Researcher: The target is a GAF domain-containing protein from Holdemanella: MQIIIRYELVINEALHSALMLDTPDEQIDEFIRFFGKHIGCDRIYIFEDNKKEHVTDNTYEWCHHGIESEMDYLQGVDMDIIDWWYKAFGKKENVIIRDVETIKNEHVYTYNTLKIQNVKRLVICPIRYKNEISGFFGVDNPPIDDHLGLTTFLDMIATLVISFLKIRNSQNKFKREAKLSGYSALGQIYTSMHYINVKTNRFHIVKMERKF

The starting antibody Fv, with its heavy (HC) and light (LC) chains each numbered sequentially, is: VH: EVQLQQSGPELVQPGASVKISCKTSGYTFTRYTIHWVKQSHGKSLEWIGGIRIGLGTTSYKQSFKDKATLTVDKSSSTAYMELNSLTSEDSAVYYCATRGTRYWGQGTLVTVSA VL: DILLTQSPAILSVSPGERVSFSCRASQSILFFLHWFQQRINGSPRLLIEYSANLLSGIPSRFSGSGSGTDFTLTINSVESEDIADYYCQQVRRRLLTFGSGTKLEIK

Structure prediction before any mutation:
Amino acid sequence: MQIIIRYELVINEALHSALMLDTPDEQIDEFIRFFGKHIGCDRIYIFEDNKKEHVTDNTYEWCHHGIESEMDYLQGVDMDIIDWWYKAFGKKENVIIRDVETIKNEHVYTYNTLKIQNVKRLVICPIRYKNEISGFFGVDNPPIDDHLGLTTFLDMIATLVISFLKIRNSQNKFKREAKLSGYSALGQIYTSMHYINVKTNRFHIVKMERKF
Amino acid sequence: EVQLQQSGPELVQPGASVKISCKTSGYTFTRYTIHWVKQSHGKSLEWIGGIRIGLGTTSYKQSFKDKATLTVDKSSSTAYMELNSLTSEDSAVYYCATRGTRYWGQGTLVTVSA
Amino acid sequence: DILLTQSPAILSVSPGERVSFSCRASQSILFFLHWFQQRINGSPRLLIEYSANLLSGIPSRFSGSGSGTDFTLTINSVESEDIADYYCQQVRRRLLTFGSGTKLEIK
């Protein structure tokens, strides 16, 4: 009860802050910045898959103060490096690595990729659209605490992230005026908030002002 | 799909500056990094730096920090590289690349001559 | 800093012959190596990623192998269109590094 209430309040504040911004990119950047600070992790990020080319791209990243960014160097990354993550996602499981050293022998390619980035632990949640995995959302080096609670929190966030990404993609496909597309993005976010409230058995309306 | 179109050849004098453009088409991928690479005549490729089109965030190889300046025009998804204080050592073909190094521009020849 | 040394500098072969290009890294880069082709007056073209993964649209006569410090690009049966310079690139470290290149000539 109390943990769920705290997550709902944090999500509502993050949505309020993000919805003050005009574009999906800005909104996603603000959204993950807010959660990265709340969690206290080193990095929080979104990877988006290109299944035709069999690669995944780091498209959004927030880094804690003093932490080096990896986004520019993690584009066009071969999905085979993390193939076992996609197998876990197919079983409707998140990836929780409490100590990267434990995967050194079994997942040598993943281990080496994470070690280069100074990742000691991480939590990764798939981003799903319908029945298809379209990427993943994750955190590097979260505080050593209840990772199950963190996974639940990240699962809730991932639902909202997919809504932002859908709206961004619709905007890009039609190349419409930002004003009209921005309004549609807000509508879809409200639908996602209703889903979260039904799942948690709580409801909280985020106030929003239209600026046209 | 993704295409990178660079500006044309430049003939410049020593001490001058030059600005090269790299325009991406298919702007659905505004979060990609544009990498810049130098290739001196008959020599290998040398990474200069990178810039995120949507964010404008830059990174540079240390040897190019005082030579190159990377910028972006978000509205046109065009990246720019400015090279300052040109010398004959800067004469090269300059490439932009994206999605890591999967897609390359056609190259821009810069010739520095007295 | 990782140095990539390619050898030989020039390969001269007849059409139909098998040819191999060598790339040596100054320290282990595991499998994080790409191979590129650059024809005269052309842009670099990615052939093989992560040591051995042939890109879609690249002829099957191209293959890659190796890990750690020693990597090989092979053309099983050289064709005249393969006249080009060939470069390796390390992608293990954030600073992108290219090898010195090998020129392929056809007799």
């Amino acid at each position: 009860m109390q943990i769920i209430i705290r997550y709902e309040l944090v999500i509502n504040e993050a949505l309020h802050s993000a919805l003050m911004l005009d574009t999906p990119d800005e909104q996603i950047d603000e959204f993950i910045r807010f959660f990265g600070k709340h969690i206290g992790c080193d990095r929080i990020y979104i990877f988006e898959d290109n299944k035709k080319e069999h690669v995944t791209d780091n498209t959004y990243e927030w880094c804690h103060h003093g932490i080096e960014s990896e986004m520019d160097y993690l584009q066009g990354v071969d999905m085979d490096i993390i193939d076992w993550w996609y197998k876990a996602f197919g079983k409707k499981e998140n990836v929780i690595i409490r100590d990267v050293e434990t995967i050194k022998n079994e997942h040598v390619y993943t281990y080496n990729t994470l070690k280069i980035q100074n990742v000691k632990r991480l939590v990764i949640c798939p981003i799903r659209y319908k029945n298809e995995i379209s990427g993943f959302f994750g955190v590097d080096n979260p505080p050593i605490d209840d990772h199950l609670g963190l996974t639940t929190f990240l699962d809730m966030i991932a639902t909202l992230v997919i809504s932002f990404l859908k709206i961004r993609n619709s905007q890009n496909k039609f190349k419409r005026e930002a004003k009209l597309s921005g309004y549609s993005a807000l509508g879809q976010i409200y639908t996602s908030m209703h889903y979260i409230n039904v799942k948690t058995n709580r409801f909280h309306i985020v106030k929003m002002e239209r600026k046209f | 799909e993704v295409q990178l179109q660079q500006s044309g050849p430049e003939l410049v004098q020593p001490g001058a500056s030059v600005k090269i453009s790299c325009k991406t088409s298919g702007y659905t991928f505004t979060r990609y990094t544009i990498h810049w690479v130098k290739q001196s005549h008959g020599k290998s490729l040398e990474w200069i730096g990178g810039i995120r089109i949507g964010l404008g965030t830059t990174s540079y190889k240390q040897s190019f920090k005082d030579k190159a300046t990377l910028t972006v025009d978000k509205s046109s998804s065009t990246a720019y590289m400015e090279l300052n204080s040109l010398t004959s050592e800067d004469s090269a073909v300059y490439y932009c690349a994206t999605r890591g190094t999967r897609y390359w521009g056609q190259g821009t020849l810069v010739t520095v001559s007295a | 800093d990782i140095l990539l040394t390619q050898s030989p500098a020039i390969l001269s072969v007849s059409p139909g012959e098998r040819v191999s290009f060598s790339c040596r890294a100054s320290q282990s880069i595991l499998f994080f190596l790409h191979w590129f082709q650059q024809r005269i007056n052309g842009s670099p073209r990615l052939l093989i990623e992560y040591s051995a993964n042939l890109l879609s649209g690249i002829p099957s006569r191209f293959s890659g192998s190796g890990s750690g410090t020693d990597f090989t690009l092979t053309i099983n049966s050289v064709e005249s269109e393969d006249i080009a310079d060939y470069y390796c690139q390390q992608v293990r470290r954030r600073l992108l590094t290219f090898g010195s290149g090998t020129k392929l000539e056809i007799k």

Modeller: Every structure and binding outcome here comes from computation, not from experiment.

Researcher: What happens with HC threonine 28 to glutamine and LC leucine 30 to alanine?

Modeller: The pair is computed to be favorable and becomes the parent. In CDR-H1, position 28 loses its backbone hydrogen bond to target Asn172. In CDR-L1, alanine rests against target Asn112 as leucine did, and LC Arg94 gains a backbone hydrogen bond to target Tyr73. These changes do not clearly explain the gain.

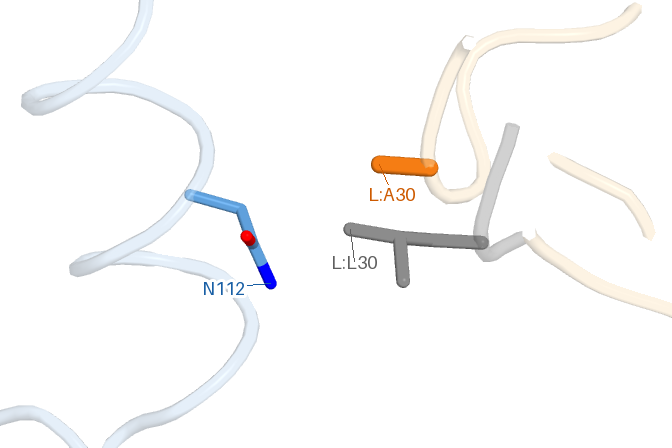
LC leucine 30 to alanine beside target Asn112, with the old side chain gray, the new one orange and target residues blue. The close-ups each come from a single predicted structure, whose polar contacts are dashed; the text counts only contacts that most of the models share.

Researcher: And HC arginine 99 to tyrosine with LC arginine 94 to serine?

Modeller: This is expected to be a much weaker binder, with no reliable placement on the target, so the parent stays. HC Arg99 in CDR-H3 formed salt bridges with target Glu53 and Asp57, which neutral tyrosine cannot do. LC Arg94 in CDR-L3 lay against target Tyr73, and serine has far less reach.

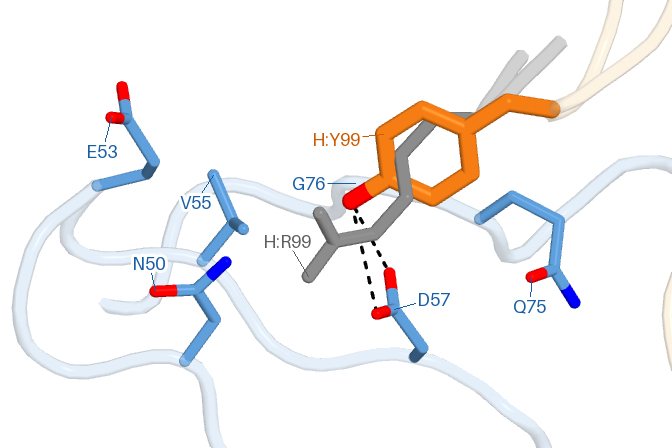
HC arginine 99 to tyrosine near target Glu53, Asp57 and Gly76.

Researcher: How about HC threonine 30 to arginine and LC phenylalanine 32 to tyrosine?

Modeller: They are predicted to destabilize the complex and are dropped. HC Thr30 hydrogen-bonded to target Asp25, whereas arginine finds no lasting partner despite its complementary charge. LC Tyr32 keeps the packing on target Thr113 and Ile116 and adds a hydrogen bond to Thr113, so the HC change may be the costlier one.

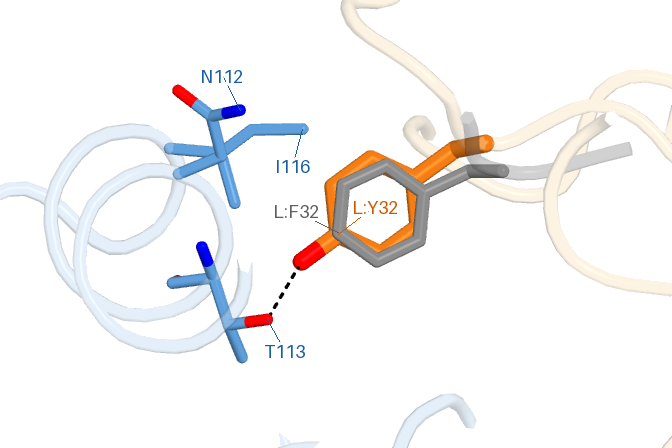
LC phenylalanine 32 to tyrosine beside target Asn112, Thr113 and Ile116.

Researcher: What of LC tyrosine 50 to histidine with LC arginine 92 to glutamate?

Modeller: That step is computed to be strongly unfavorable and is discarded. LC Tyr50 in CDR-L2 packed against target Asp78 and Ile81, and LC Arg92 against target Ile116. The variant has no dependable pose, but a charge reversal toward this acidic surface is a plausible liability.

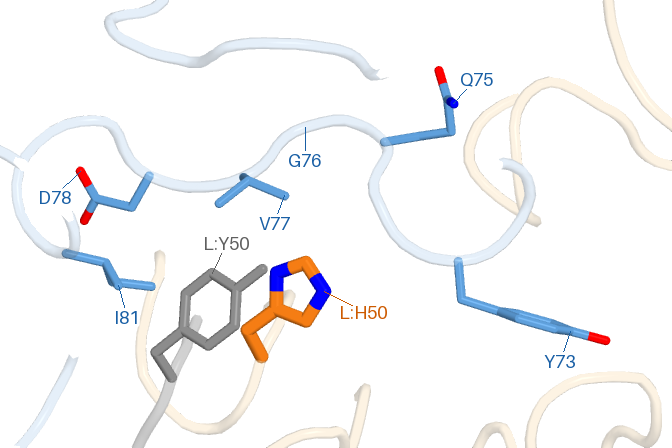
LC tyrosine 50 to histidine near target Asp78 and Ile81.

Researcher: Take HC tyrosine 32 to alanine and LC leucine 96 to arginine.

Modeller: A much weaker binder is expected, its position uncertain, and the parent stands. Alanine cannot reproduce the hydrogen bond and packing of HC Tyr32 with target Asp57. Arginine also puts a long, charged side chain where LC Leu96 met the ring of target Tyr73. Either could be responsible.

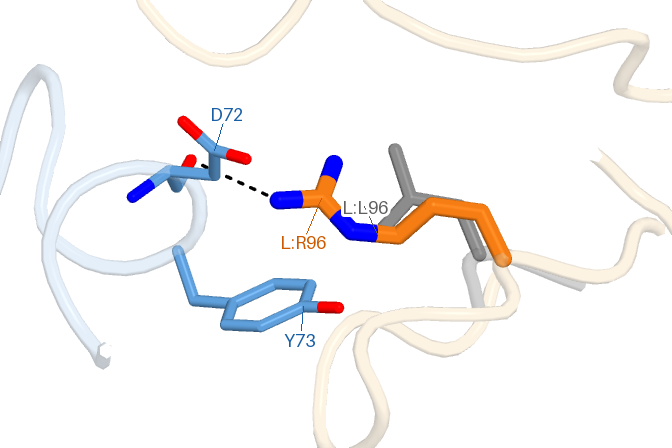
LC leucine 96 to arginine near target Asp72 and Tyr73.

Researcher: What about HC histidine 35 to leucine with LC arginine 94 to phenylalanine?

Modeller: These are predicted to destabilize the complex greatly, so neither is kept. HC His35 only grazed target Asp72 and Tyr73, and leucine loses even that. LC Phe94 retains the backbone hydrogen bond to Tyr73 but packs on target Glu68 instead. HC Thr33 also loses its backbone bond to target Gln75, and HC Arg52 its packing on Asp72, suggesting a wider disturbance.

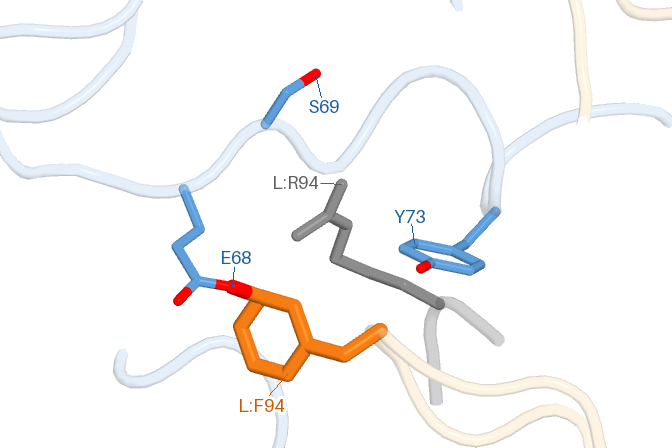
LC arginine 94 to phenylalanine beside target Glu68, Ser69 and Tyr73.

Researcher: How do HC tyrosine 32 to histidine and LC glutamate 49 to glutamine fare?

Modeller: The variant is expected to be a stronger binder and is the new parent. HC His32 preserves the hydrogen bond and packing with target Asp57 while also touching Gln75. In the framework, LC Glu49 sat near the like charge of target Asp78; neutral glutamine hydrogen-bonds to the backbone of target Gly76 and Asp78. Relieving that repulsion probably helps, though the substitutions are not tested separately.

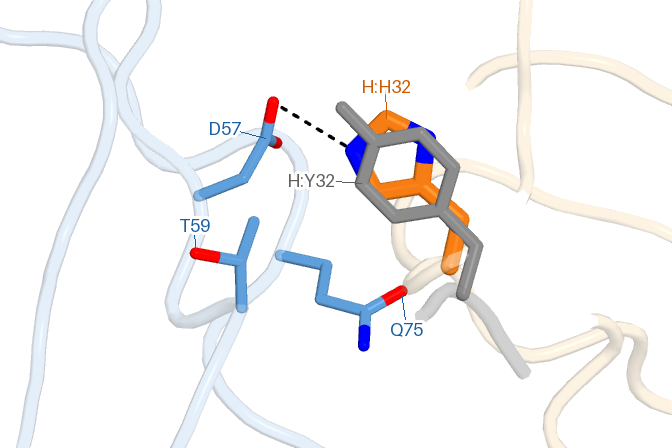
HC tyrosine 32 to histidine beside target Asp57, Thr59 and Gln75.

Researcher: And HC arginine 31 to aspartate with HC arginine 99 to phenylalanine?

Modeller: The combination is computed to be highly unfavorable, yields no trustworthy pose and is set aside. HC Arg31 formed salt bridges with target Asp25 and Asp29, packed on Thr59 and Tyr60, and hydrogen-bonded to the Thr59 backbone. Aspartate would likely repel those acids, while phenylalanine forfeits the salt bridges of HC Arg99.

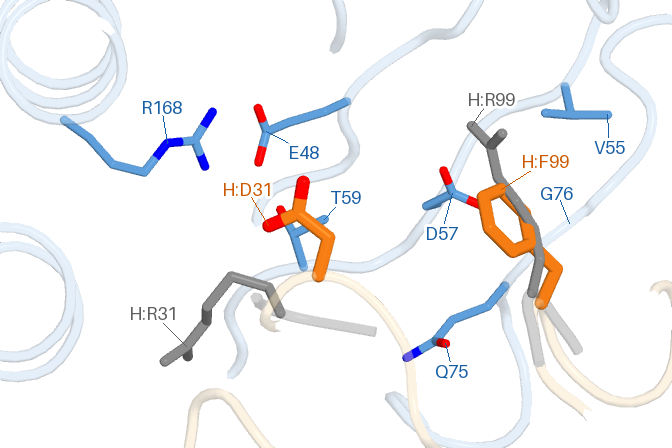
HC arginine 31 to aspartate and HC arginine 99 to phenylalanine, laid onto the parent's pose near target Asp57, Thr59 and Gln75.

Researcher: What comes of HC tyrosine 27 to aspartate and HC arginine 31 to glutamine?

Modeller: Together they are predicted to destabilize the complex severely, and the parent remains. HC Tyr27 had no steady partner, and aspartate merely brushes target Arg176. HC Gln31 keeps only the packing on target Thr59, and its neighbors HC His32 and HC Thr33 lose hydrogen bonds to target Asp57 and Gln75. The arginine's charge may help hold CDR-H1 in place.

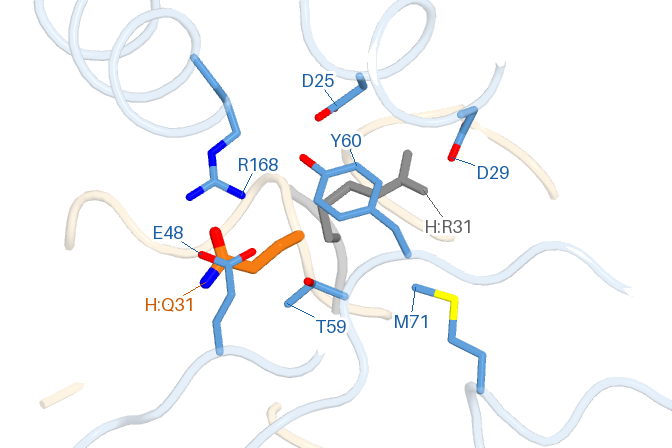
HC arginine 31 to glutamine near target Asp25, Asp29, Thr59 and Tyr60.

Researcher: Consider HC arginine 99 to phenylalanine with LC arginine 94 to lysine.

Modeller: This is expected to be a far weaker binder and is not adopted. HC Phe99 touches target Asp57 but cannot pair with its charge. In this parent, LC Arg94 forms salt bridges with target Glu68 and Glu70; lysine, though positive, keeps only the Tyr73 contacts. A new salt bridge from HC Arg102 to target Glu53 evidently does not compensate.

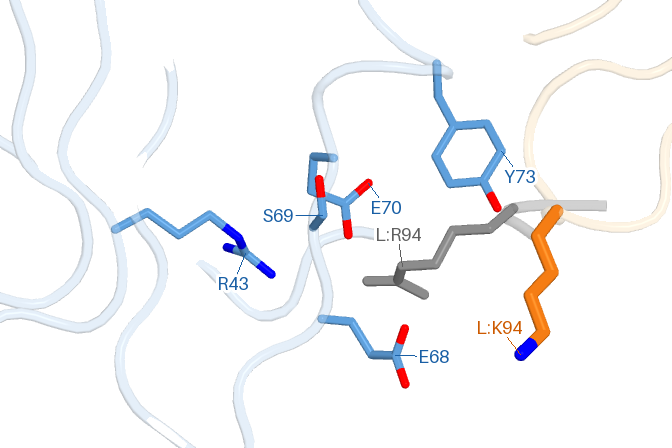
LC arginine 94 to lysine near target Glu68, Glu70 and Tyr73.

Researcher: What about LC arginine 94 to isoleucine and LC leucine 95 to isoleucine?

Modeller: The step is computed to be unfavorable, leaving the parent in place. LC Ile94 holds on to target Tyr73 but gives up the salt bridges and packing on Glu68. LC Ile95 loses leucine's faint contact with Tyr73. Across the interface, HC His32 loses its hydrogen bond to target Asp57, so the cost may not be purely local.

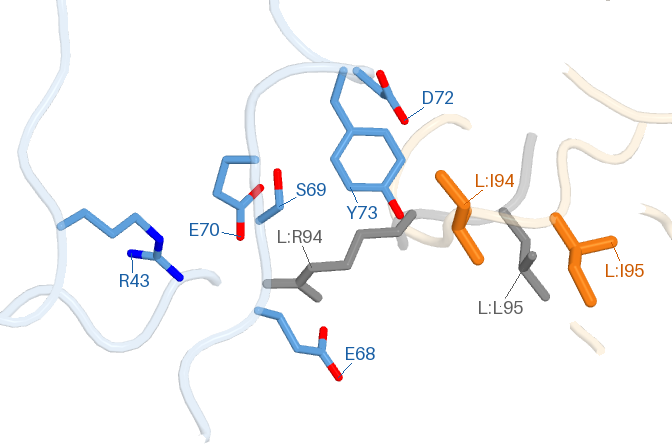
LC arginine 94 to isoleucine and LC leucine 95 to isoleucine near target Glu68, Glu70 and Tyr73.

Researcher: And HC arginine 31 to glycine with LC alanine 30 to arginine?

Modeller: Major destabilization of the complex is predicted, with no credible placement, so both are dropped. Glycine removes the side chain that linked target Asp25, Asp29, Thr59 and Tyr60. Arginine might also crowd target Asn112, where LC Ala30 sat, but without a pose that is conjecture.

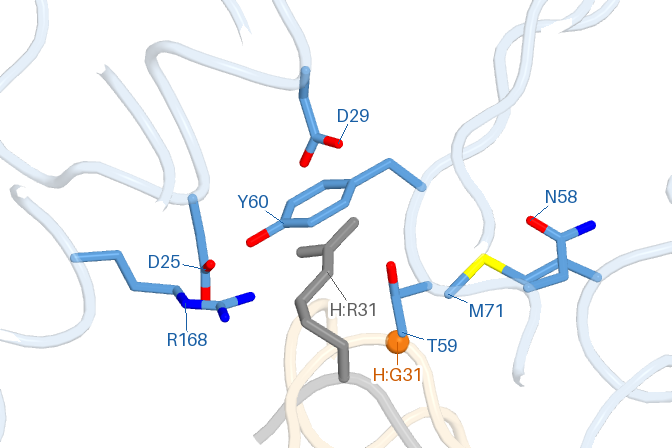
HC arginine 31 to glycine, laid onto the parent's pose near target Asp25, Asp29, Thr59 and Tyr60.

Researcher: What happens with LC tyrosine 50 to isoleucine and LC leucine 96 to alanine?

Modeller: They are predicted to stabilize the complex and carry forward as the parent. LC Ile50 keeps the contact with target Ile81 and adds Tyr109, while LC Gln49 now packs on Ile81 and LC Leu55 on target Asp78. LC Ala96 gives up leucine's contact with target Tyr73. The branched side chain may fit the hydrophobic patch better, though the credit cannot be divided.

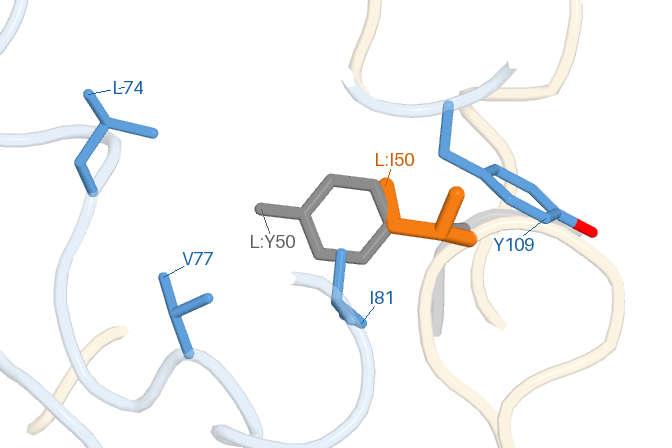
LC tyrosine 50 to isoleucine beside target Ile81 and Tyr109.

Researcher: How about HC arginine 31 to leucine with LC phenylalanine 32 to histidine?

Modeller: A far weaker binder is expected, and the parent stays. The antibody docks differently: HC Leu31 lands on target Ile81, having left Asp29 and Thr59, and LC His32 meets target Met71 instead of Asn112, Thr113 and Ile116. Losing a salt bridge and a nonpolar ring together may leave too little to fix the orientation.

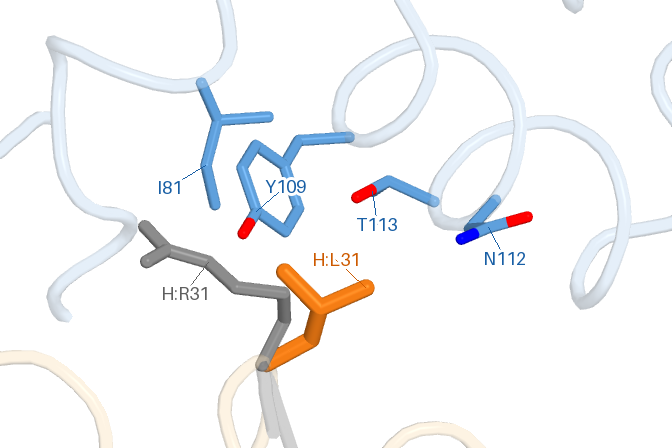
HC arginine 31 to leucine, with the old binder laid onto the new pose near target Ile81 and Tyr109.

Researcher: And HC arginine 99 to glycine with LC arginine 94 to tyrosine?

Modeller: The pair is computed to be roughly neutral, so the parent is retained. HC Gly99 loses the salt bridge to target Asp57 and only skims Gln75 and Gly76. LC Tyr94 packs on target Glu68 and Tyr73 without salt bridges, but also without a like charge near target Arg43. New packing of HC Val2 and HC Tyr27 on target Glu53 may offset the losses. Neither arginine appears indispensable.

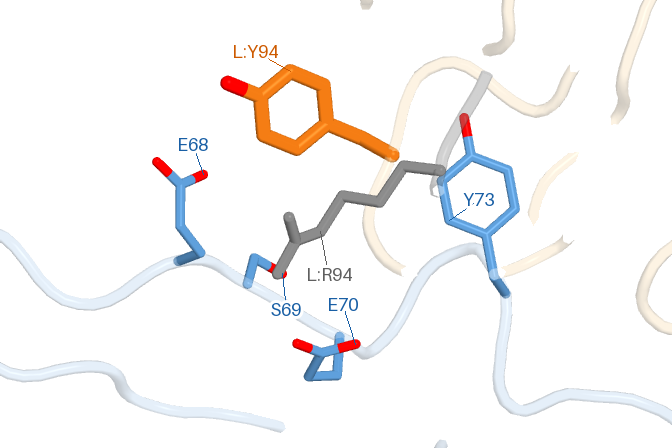
LC arginine 94 to tyrosine beside target Glu68, Glu70 and Tyr73.

Researcher: Which design is best overall?

Modeller: The current parent, carrying HC Gln28 and His32 with LC Ala30, Gln49, Ile50 and Ala96. It is expected to be a much stronger binder than the start, with moderate confidence in its interface: VH: EVQLQQSGPELVQPGASVKISCKTSGYQFTRHTIHWVKQSHGKSLEWIGGIRIGLGTTSYKQSFKDKATLTVDKSSSTAYMELNSLTSEDSAVYYCATRGTRYWGQGTLVTVSA VL: DILLTQSPAILSVSPGERVSFSCRASQSIAFFLHWFQQRINGSPRLLIQISANLLSGIPSRFSGSGSGTDFTLTINSVESEDIADYYCQQVRRRLATFGSGTKLEIK

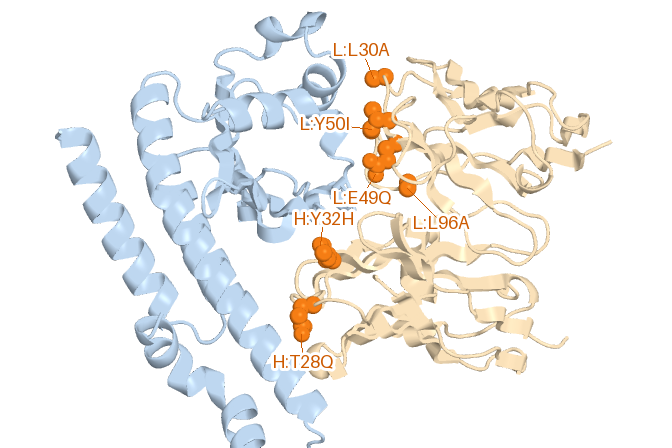
The final complex, with the target pale blue, the binder pale orange and side chains that differ from the start as orange spheres.

Researcher: So what does this target want from a binder?

Modeller: The predictions favor positive and hydrogen-bonding side chains against its acidic regions, although all substitutions came in pairs, so single-position lessons are inferences. HC Arg31, beside target Asp25 and Asp29, is the clearest case: every variant replacing it is computed to be strongly unfavorable. HC His32, HC Thr33 and HC Arg52 continue that polar network across target Asp57, Gln75 and Asp72.

On the LC, they favor neutral glutamine at 49 near target Asp78, and nonpolar packing from Phe31, Phe32 and Ile50 against the helical patch of target Ile81, Tyr109, Thr113 and Ile116. Alanine suffices at LC 30 and LC 96.

Arginine is a sound default at HC 99 and LC 94, with glycine and tyrosine tolerated there as a pair. The predictions argue against aromatic rings at HC 99, negative charges facing the target's acids, and adding arginine merely because the surface is acidic.